The target is a DUF4224 domain-containing protein from Oxalobacteraceae.

Target sequence: MGMFLTPEELIDYTGRKLKSKQIEALRKMGVPFRVNACGRPVVTTLAVEGSRQPTPAVEPQWTPKLHG

Starting antibody Fv, with heavy (H:) and light (L:) chains each numbered sequentially: VH: EVQLVESGGGLVQPGGSLRLSCAASGFTRKFYYINWVRQAPGKGLEWVGEIMIIGKRSTTHYAESVKGRFTISRDDSKNSLYLQMNSLKTEDTAVYYCARILLNPSLYPDDEDAKSPWGQGTTVTVSS VL: DIVMTQTPLSLSVTPGQPASISCKSSQSLLHNNEFNLLNWVLQKPGQSPQRLIYEASNRDSGVPDRFSGSGSGTDFTLKISRVEAEDVGVYYCMQIRYLRTFGQGTKLEIK

Modelled complex:
């Protein structure tokens, strides 16, 4: 298992074969990615796993809270 | 066309073990969010756990009530998922469903990839 | 943990009249400032659950247009413009942003 999704795994994950459509899907899904020199999205396995969170993070107490 | 079918339910004593199966068919891609959901008699739906599958990769998560006792696994050769239930308690008595629950169905252009089937359920009874 | 609160828990409606079910989440379900990760699920008597609404407001295939979902963030509503006999069952909201959590369910009955 590599650190990055393979091209086949990326097709499975995004449901798209075209690189521009894969980029659009990743952006809408909120998944971090980079674009390589060939214009293809590169997605880490950590980015995919991080998009699946078990609970929300607690907001830090050292910053002012918004009152609304 | 896409279908999930549960099996393996039955009667078991407290402290016992049981393995449920979820057979998947009609899926054209290997990206899944397959979930186990249970319903105790006369009660509402309760999420049990999930497996996220991308090709050969998978990640599992569990409800706190079953963590450490239940394990979700996969068998790609049979296109099936298993729920291994150990250290069963009477409160685990329920109908168990497997279901595909996608995050963003609207992002998938193929209707088959966006479908969210539920199985018919399999009954687990944990009783002395 | 995310708490999902449905109101009412039981609803008795004269056929042809509207129905409305509220679902509140203890945390925002708005993902990436674009998608509300909330589903509505119906379980008809003696049947498996089925998805009705995904992403808060999108009707699943085959769901009549008398069903509509709305809301964003923490507050969501399912409306049935004209209740029919086939609509009886238990309606659940389900958050899917942080694993999965069901509301308690709302039982819809015909008067």
């Amino acid at each position: 298992m590599g650190m990055f999704l393979t091209p086949e795994e990326l097709i499975d994950y995004t449901g798209r074969k075209l690189k521009s459509k894969q980029i659009e899907a990743l952006r809408k899904m909120g998944v971090p990615f980079r674009v390589n020199a060939c214009g293809r999205p590169v997605v880490t396995t950590l980015a995919v796993e991080g998009s699946r969170q078990p609970t929300p993070a607690v907001e830090p107490q050292w910053t002012p809270k918004l009152h609304g | 066309e896409v279908q999930l079918v549960e099996s393996g339910g039955g009667l078991v004593q407290p402290g016992g073990s049981l393995r449920l199966s979820c057979a998947a068919s009609g899926f054209t891609r290997k990206f899944y969010y397959i979930n186990w959901v249970r319903q105790a008699p006369g009660k509402g739906l309760e999420w049990v756990g999930e497996i996220m599958i991308i090709g050969k990769r998978s990640t599992t998560h569990y409800a706190e009530s079953v963590k450490g006792r239940f394990t979700i696994s996969r068998d790609d050769s049979k296109n099936s998922l298993y729920l291994q239930m150990n250290s069963l308690k009477t409160e685990d008595t329920a109908v168990y469903y497997c279901a595909r629950i996608l995050l963003n169905p609207s992002l998938y252009p193929d209707d088959e990839d966006a479908k969210s089937p539920w199985g018919q359920g399999t009954t687990v009874t944990v009783s002395s | 943990d995310i708490v999902m609160t449905q109101t009412p828990l039981s609803l008795s409606v004269t056929p042809g009249q509207p129905a409305s079910i509220s679902c509140k989440s203890s945390q925002s379900l708005l993902h990436n400032n674009e998608f509300n990760l909330l589903n509505w699920v119906l379980q008809k008597p003696g049947q498996s659950p089925q998805r009705l609404i995904y992403e808060a407001s999108n009707r699943d295939s085959g769901v009549p247009d008398r069903f509509s979902g709305s809301g964003s963030g923490t507050d969501f509503t399912l409306k049935i413009s004209r209740v029919e006999a086939e609509d009886v069952g238990v309606y659940y909201c389900m958050q899917i942003r942080y694993l999965r959590t069901f509301g308690q369910g709302t039982k819809l009955e015909i008067k």

All structures and binding outcomes here are computed predictions, not laboratory measurements.

What happens with H:M52K, H:I54L, H:K56D and H:D111K, when H:M52 rests on target V48 and H:I54 on target E9 and Y13? The variant is a far poorer predicted binder than the start, with no reliable pose. Placing a charge against nonpolar V48 may be costly, but no replacement is tested alone.

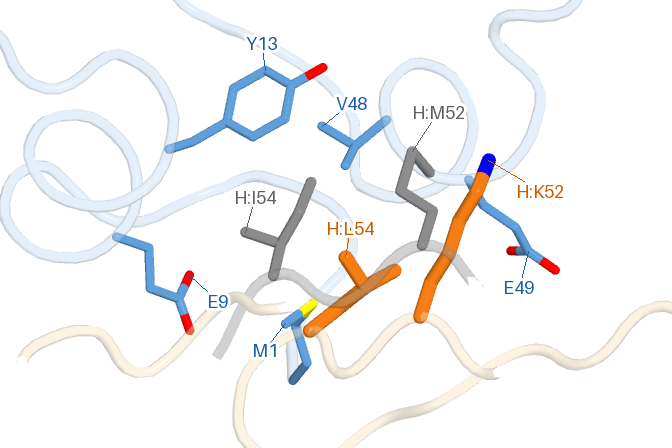
H:I54L and H:M52K near target E9, Y13 and V48, with old side chains gray, new ones orange and the target blue. Throughout, dashed lines are the polar contacts of just the one model drawn; the discussion ignores those that don't recur across predictions.

H:L107 contacts target K28 and M29, and L:L99 target P54, so how do H:T59E, H:N104L, H:L107I and L:L99D fare? Predicted binding is about unchanged, and the start is kept. H:I107 preserves leucine's contacts, H:L104 joins it, and L:D99 forms a salt bridge with target R52, all without net benefit.

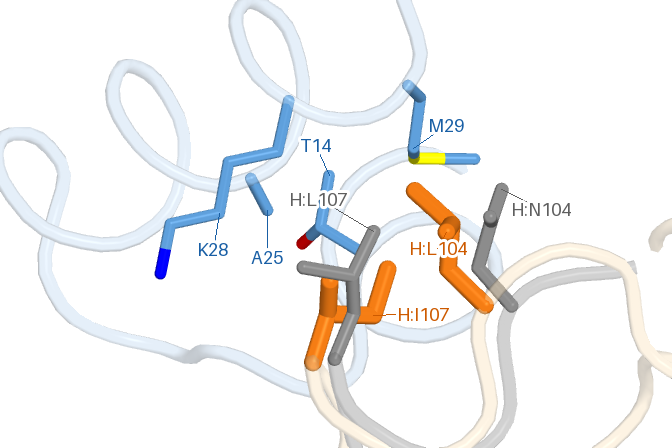
H:L107I and H:N104L beside target K28 and M29.

What do H:K30N and H:E50Q do, given that H:K30 grazes target D12 and H:E50 pairs with target R52? The calculation strongly disfavors them and finds no dependable pose. Glutamine keeps glutamate's shape but lacks its charge, so the lost salt bridge is the likely cause.

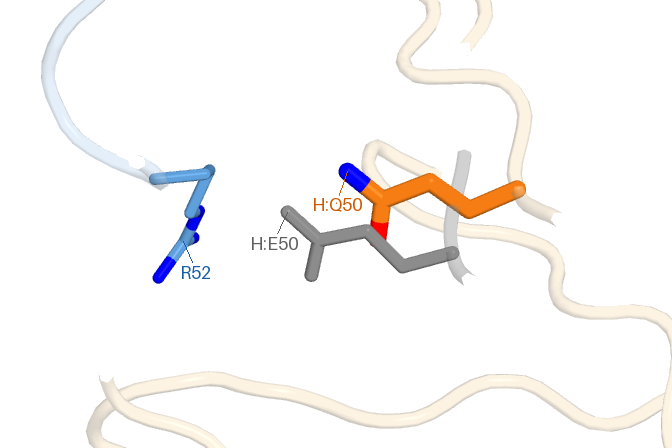
H:E50Q beside target R52.

How do H:P109W and L:R100W compare, replacing a proline against target R16 and an arginine near target R52? This variant outperforms the start in silico and becomes the best design so far. The pose shifts, H:W109 hydrogen-bonds to the backbone of target G15, and L:W100 makes no lasting contact. The new bond or relief of charge repulsion could contribute.

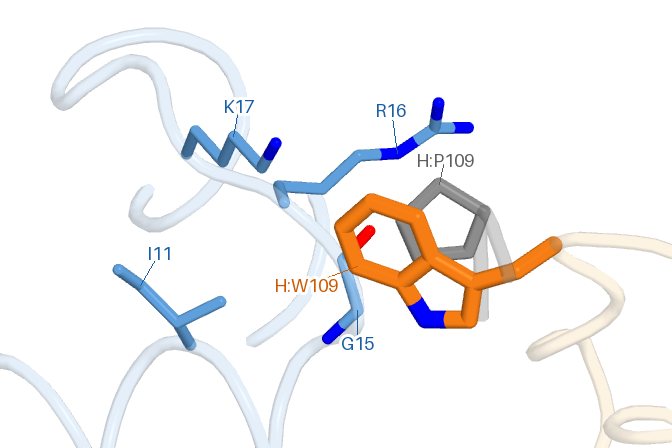
H:P109W near target G15 and R16, with the old binder laid onto the new pose.

H:F31 now nestles among target L5, E9, D12, Y13 and V48, while H:T59 meets target E49 and L:Y98 target R52 to P56. What follows from H:F31L, H:T59I and L:Y98F? The modelled interface deteriorates sharply. In a shifted pose, H:I59 and L:F98 still touch the target but H:L31 does not, suggesting that leucine cannot fill the ring's place.

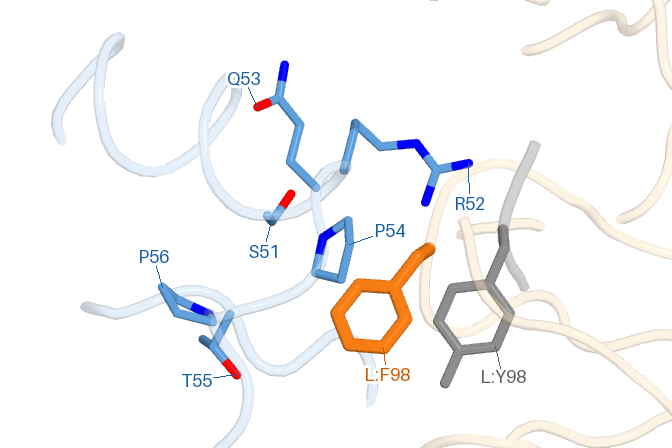
L:Y98F along target R52 to P56.

What about H:I54L, H:L102V and H:N104F, where H:I54 touches target V48 and E49, and H:N104 target T14 and M29? This step is predicted to strengthen binding and is carried forward. The pose moves again, setting H:L54 against target L5, D12 and Y13, and H:F104 against M29. Better hydrophobic fit is plausible, though H:V102, which makes no steady contact, could act indirectly.

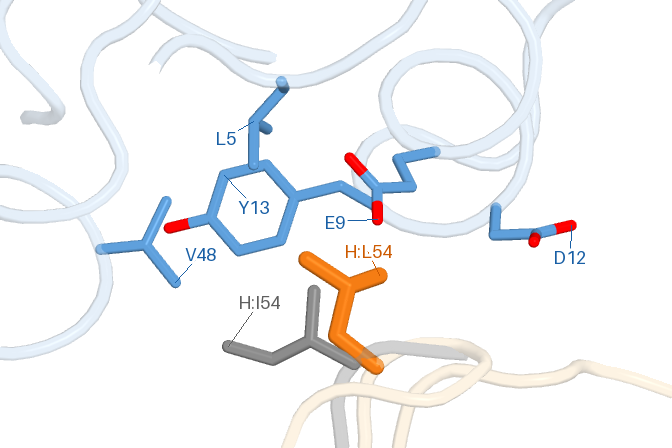
H:I54L near target L5, D12 and Y13, with the old binder laid onto the new pose.

With H:K56 free of the target and L:W100 only brushing target R52, what comes of H:K56D and L:W100R? The calculation has no clear preference, so neither is kept. H:D56 grazes target M1, and L:R100 again sits near R52. That like-charge pairing seems tolerable here.

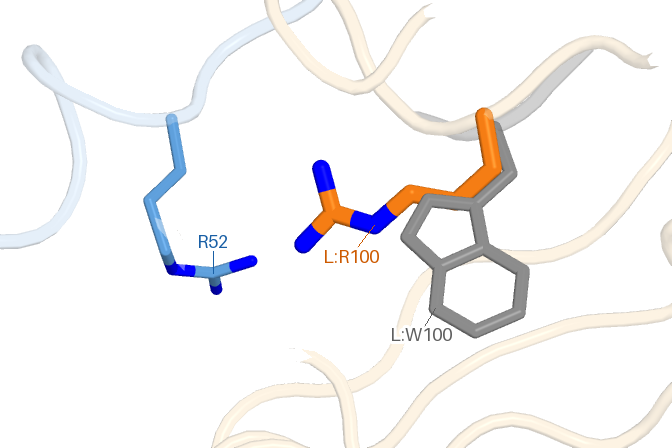
L:W100R beside target R52.

H:M52 lies on target V48, and L:L99 shares a backbone hydrogen bond with target R52. How do H:M52Q, L:L99P and L:W100R perform? They underperform badly in silico. The pose shifts, H:Q52 scarcely reaches V48, and H:E50 loses its salt bridge. Proline cannot donate a backbone hydrogen bond and glutamine is more polar than methionine, so either may be responsible.

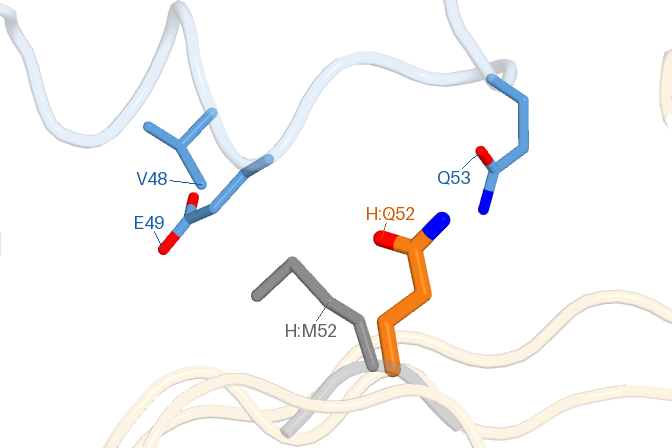
H:M52Q near target V48 and E49.

What if H:Y33E and H:T59N replace a tyrosine against target R52 and a threonine skimming target E49? The result is a poorer predicted binder, although H:E33 forms a salt bridge with R52 and H:N59 contacts E49. A ring against this arginine may be worth more than another acid.

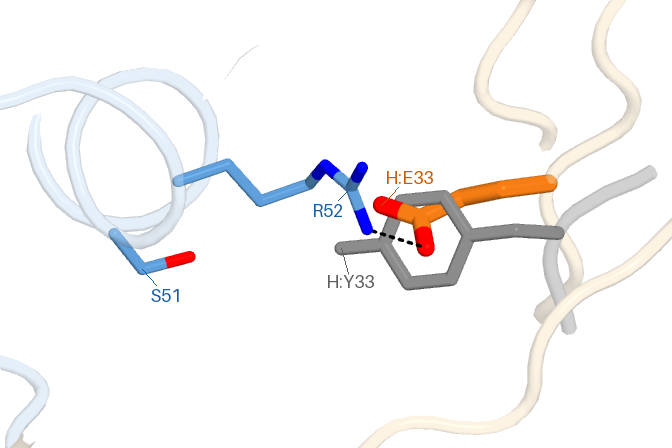
H:Y33E beside target S51 and R52.

How do H:F31R, H:Y33D, H:M52W and H:F104M fare, at positions touching target Y13, R52, V48 and M29 respectively? They are predicted to weaken binding greatly. Each new residue still reaches its partner, but H:R29 loses hydrogen bonds to the backbone of target D12 and Y13. The combination may unsettle the first heavy-chain loop.

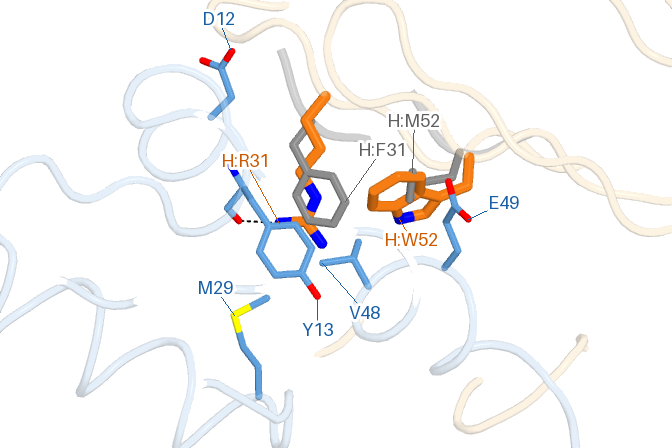
H:F31R and H:M52W near target D12, Y13 and V48.

H:L103 hardly reaches target R52, and L:Q27 has no steady partner, so what do H:L103D and L:Q27H bring? The modelled interface deteriorates. H:D103 pairs with R52 and L:H27 meets target P56, but L:R97, L:Y98 and L:L99 lose their backbone hydrogen bonds to R52. The acid may draw the arginine out of position.

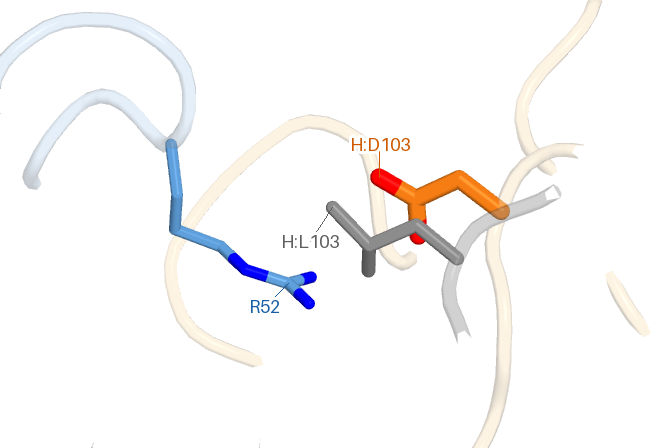
H:L103D beside target R52.

What results from H:R57Y and H:L103E, when H:R57 forms a salt bridge with target E9 and leans on target T45? The pair is disfavored by the calculation. H:Y57 hydrogen-bonds to target E49 and H:E103 pairs with target R52, apparently too little to repay the loss of the E9 bridge and of L:R97's bond to R52.

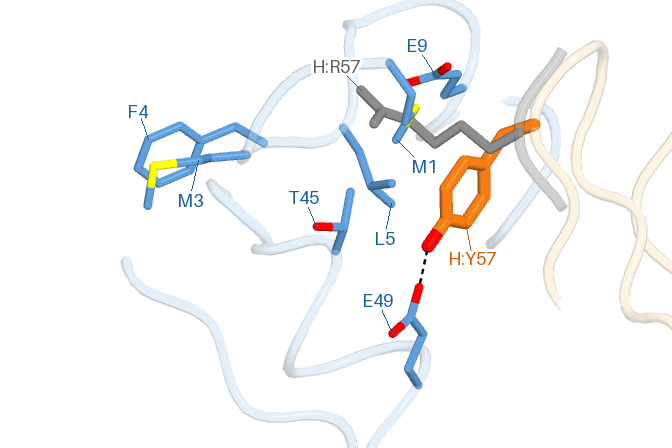
H:R57Y among target M1, E9, T45 and E49.

How do H:W109P, H:A114R, H:S116D and L:W100R compare, when none of the old residues now does more than brush the target? The modelled interface improves, and this becomes the best design so far, with both earlier tryptophan replacements reversed. H:P109 rests on target R16 again, and H:L107 regains target M29. H:R114 and H:D116 make no steady contact, so any contribution from them is probably indirect.

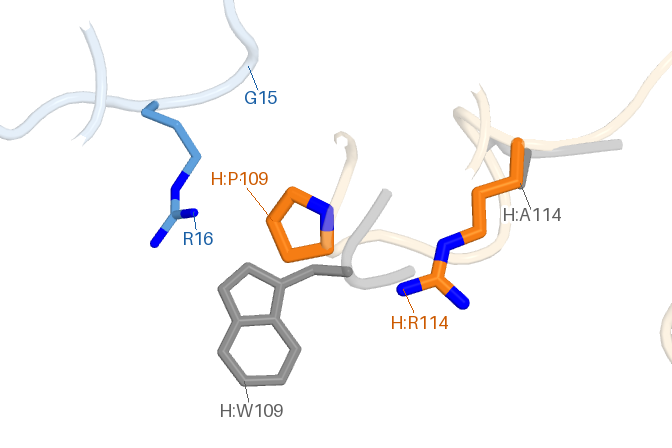
H:W109P and H:A114R, with target G15 and R16.

H:F31 touches target D12 and Y13, H:E50 target R52, H:R57 target E9 and the G2 and F4 backbone, and H:Y108 target Y13 to G15. What do H:F31V, H:E50Q, H:R57K and H:Y108H do? They give a much poorer predicted binder. H:K57 keeps the E9 salt bridge but not the backbone bonds, which probably need arginine's branched tip. The other three positions lose steady contact.

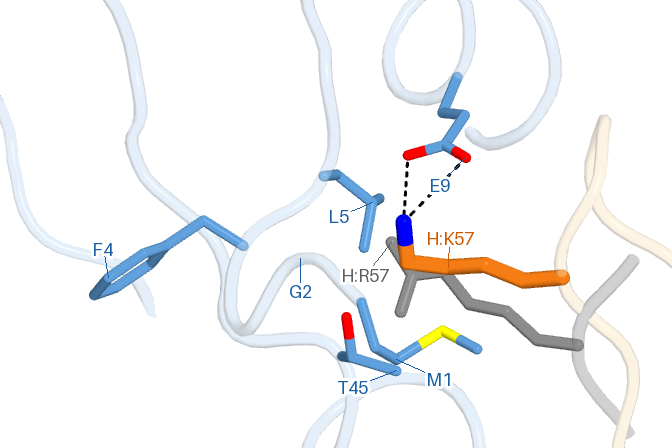
H:R57K near target G2, F4 and E9.

What about H:F31D, H:Y33L, H:R57W and L:E34R, whose old residues meet target Y13, R52, E9 and K28 respectively? This step underperforms severely in silico and yields no trustworthy pose. An acid near target D12 and a base near K28 could both be repelled, though no contacts are available to confirm it.

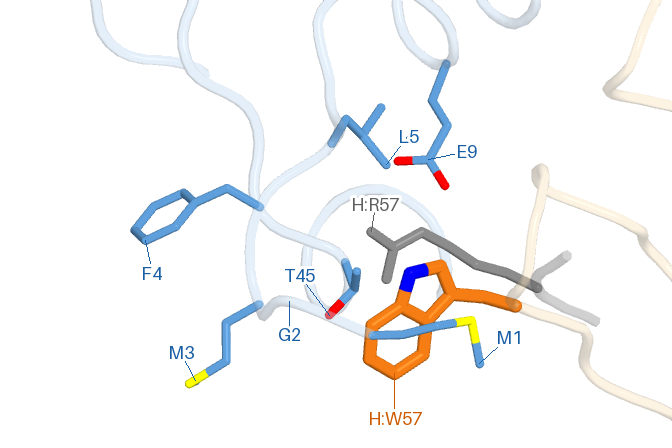
H:R57W, laid onto the earlier design's pose, near target G2, F4 and E9.

H:L54 sits against target L5, E9 and Y13, while L:N32 hydrogen-bonds to the backbone of target R27 and K28. How do H:L54N and L:N32Y fare? They are predicted to weaken binding substantially. H:N54 leaves its patch, L:Y32 retains only contact with target G30, and H:R57 loses its bonds to the target backbone. Lost nonpolar packing and lost hydrogen bonds may both matter.

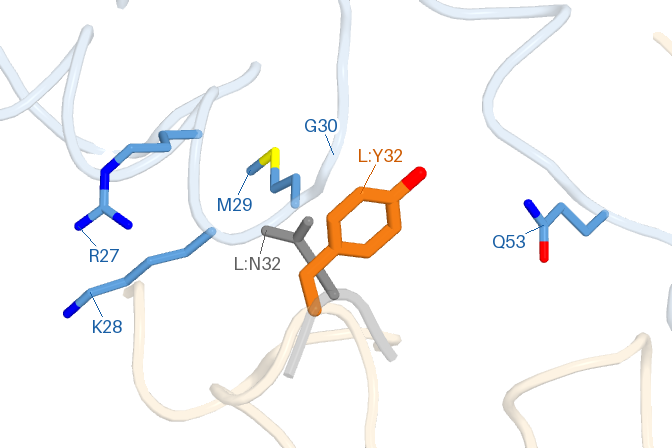
L:N32Y beside target R27, K28 and G30.

What follows from H:R29H, H:Y108H and L:L99Y, where the first two old residues bond to the backbone of target D12 and Y13, and the third touches target P54? The variant underperforms in silico. L:Y99 spreads across target R52 to P54, but neither histidine holds a contact, perhaps because both are too short.

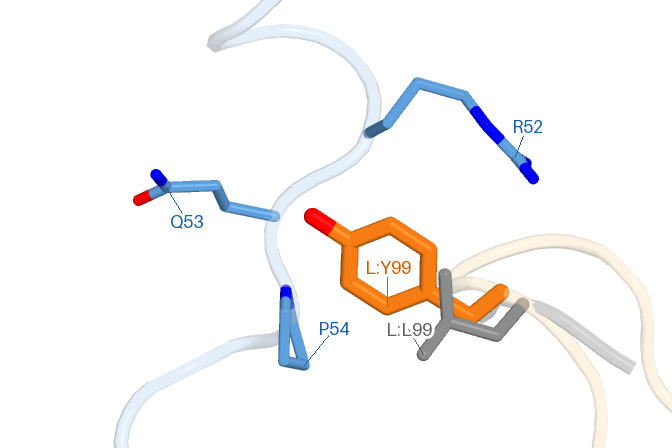
L:L99Y along target R52, Q53 and P54.

With H:F104 and H:L107 on target M29, L:I96 grazing target R52 and L:L99 on target P54, how do H:F104Y, H:L107K, L:I96V and L:L99M perform? They are heavily disfavored by the calculation. H:Y104 and H:K107 gain hydrogen bonds to the target backbone, but H:R29 and H:K30 lose theirs to target D12. Polar groups may suit the methionine's surroundings poorly, though no single cause is isolated.

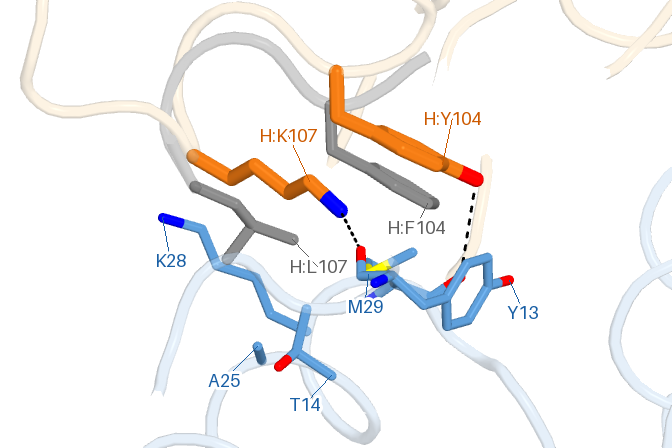
H:L107K and H:F104Y near target Y13, K28 and M29.

The best design overall, a far better predicted binder than the start, carries H:I54L, H:L102V, H:N104F, H:A114R and H:S116D: VH: EVQLVESGGGLVQPGGSLRLSCAASGFTRKFYYINWVRQAPGKGLEWVGEIMILGKRSTTHYAESVKGRFTISRDDSKNSLYLQMNSLKTEDTAVYYCARIVLFPSLYPDDEDRKDPWGQGTTVTVSS VL: DIVMTQTPLSLSVTPGQPASISCKSSQSLLHNNEFNLLNWVLQKPGQSPQRLIYEASNRDSGVPDRFSGSGSGTDFTLKISRVEAEDVGVYYCMQIRYLRTFGQGTKLEIK

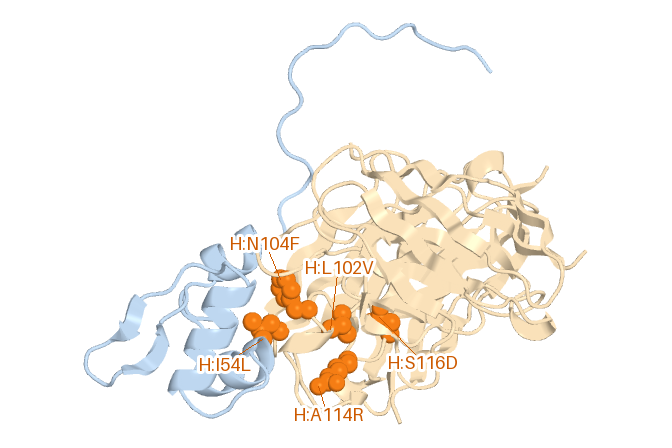
The final complex, with the target pale blue, the binder pale orange and side chains that differ from the start as orange spheres.

The predictions favor hydrophobic side chains on the target's helices: H:F31 and H:L54 at target Y13, H:M52 at target V48, and H:F104 and H:L107 at target M29. Around these, they favor H:R57 reaching target E9 and the N-terminal backbone, H:E50 and the H:Y33 ring holding target R52, and hydrogen bonds to the target backbone from H:R29, H:Y108 and L:N32.

Because replacements come in groups, these preferences are inferences. They suggest avoiding polar or charged residues at the hydrophobic sites, and smaller side chains at H:F31 or H:Y108. Extra acids around target R52 form modelled salt bridges, yet no variant carrying one improves predicted binding.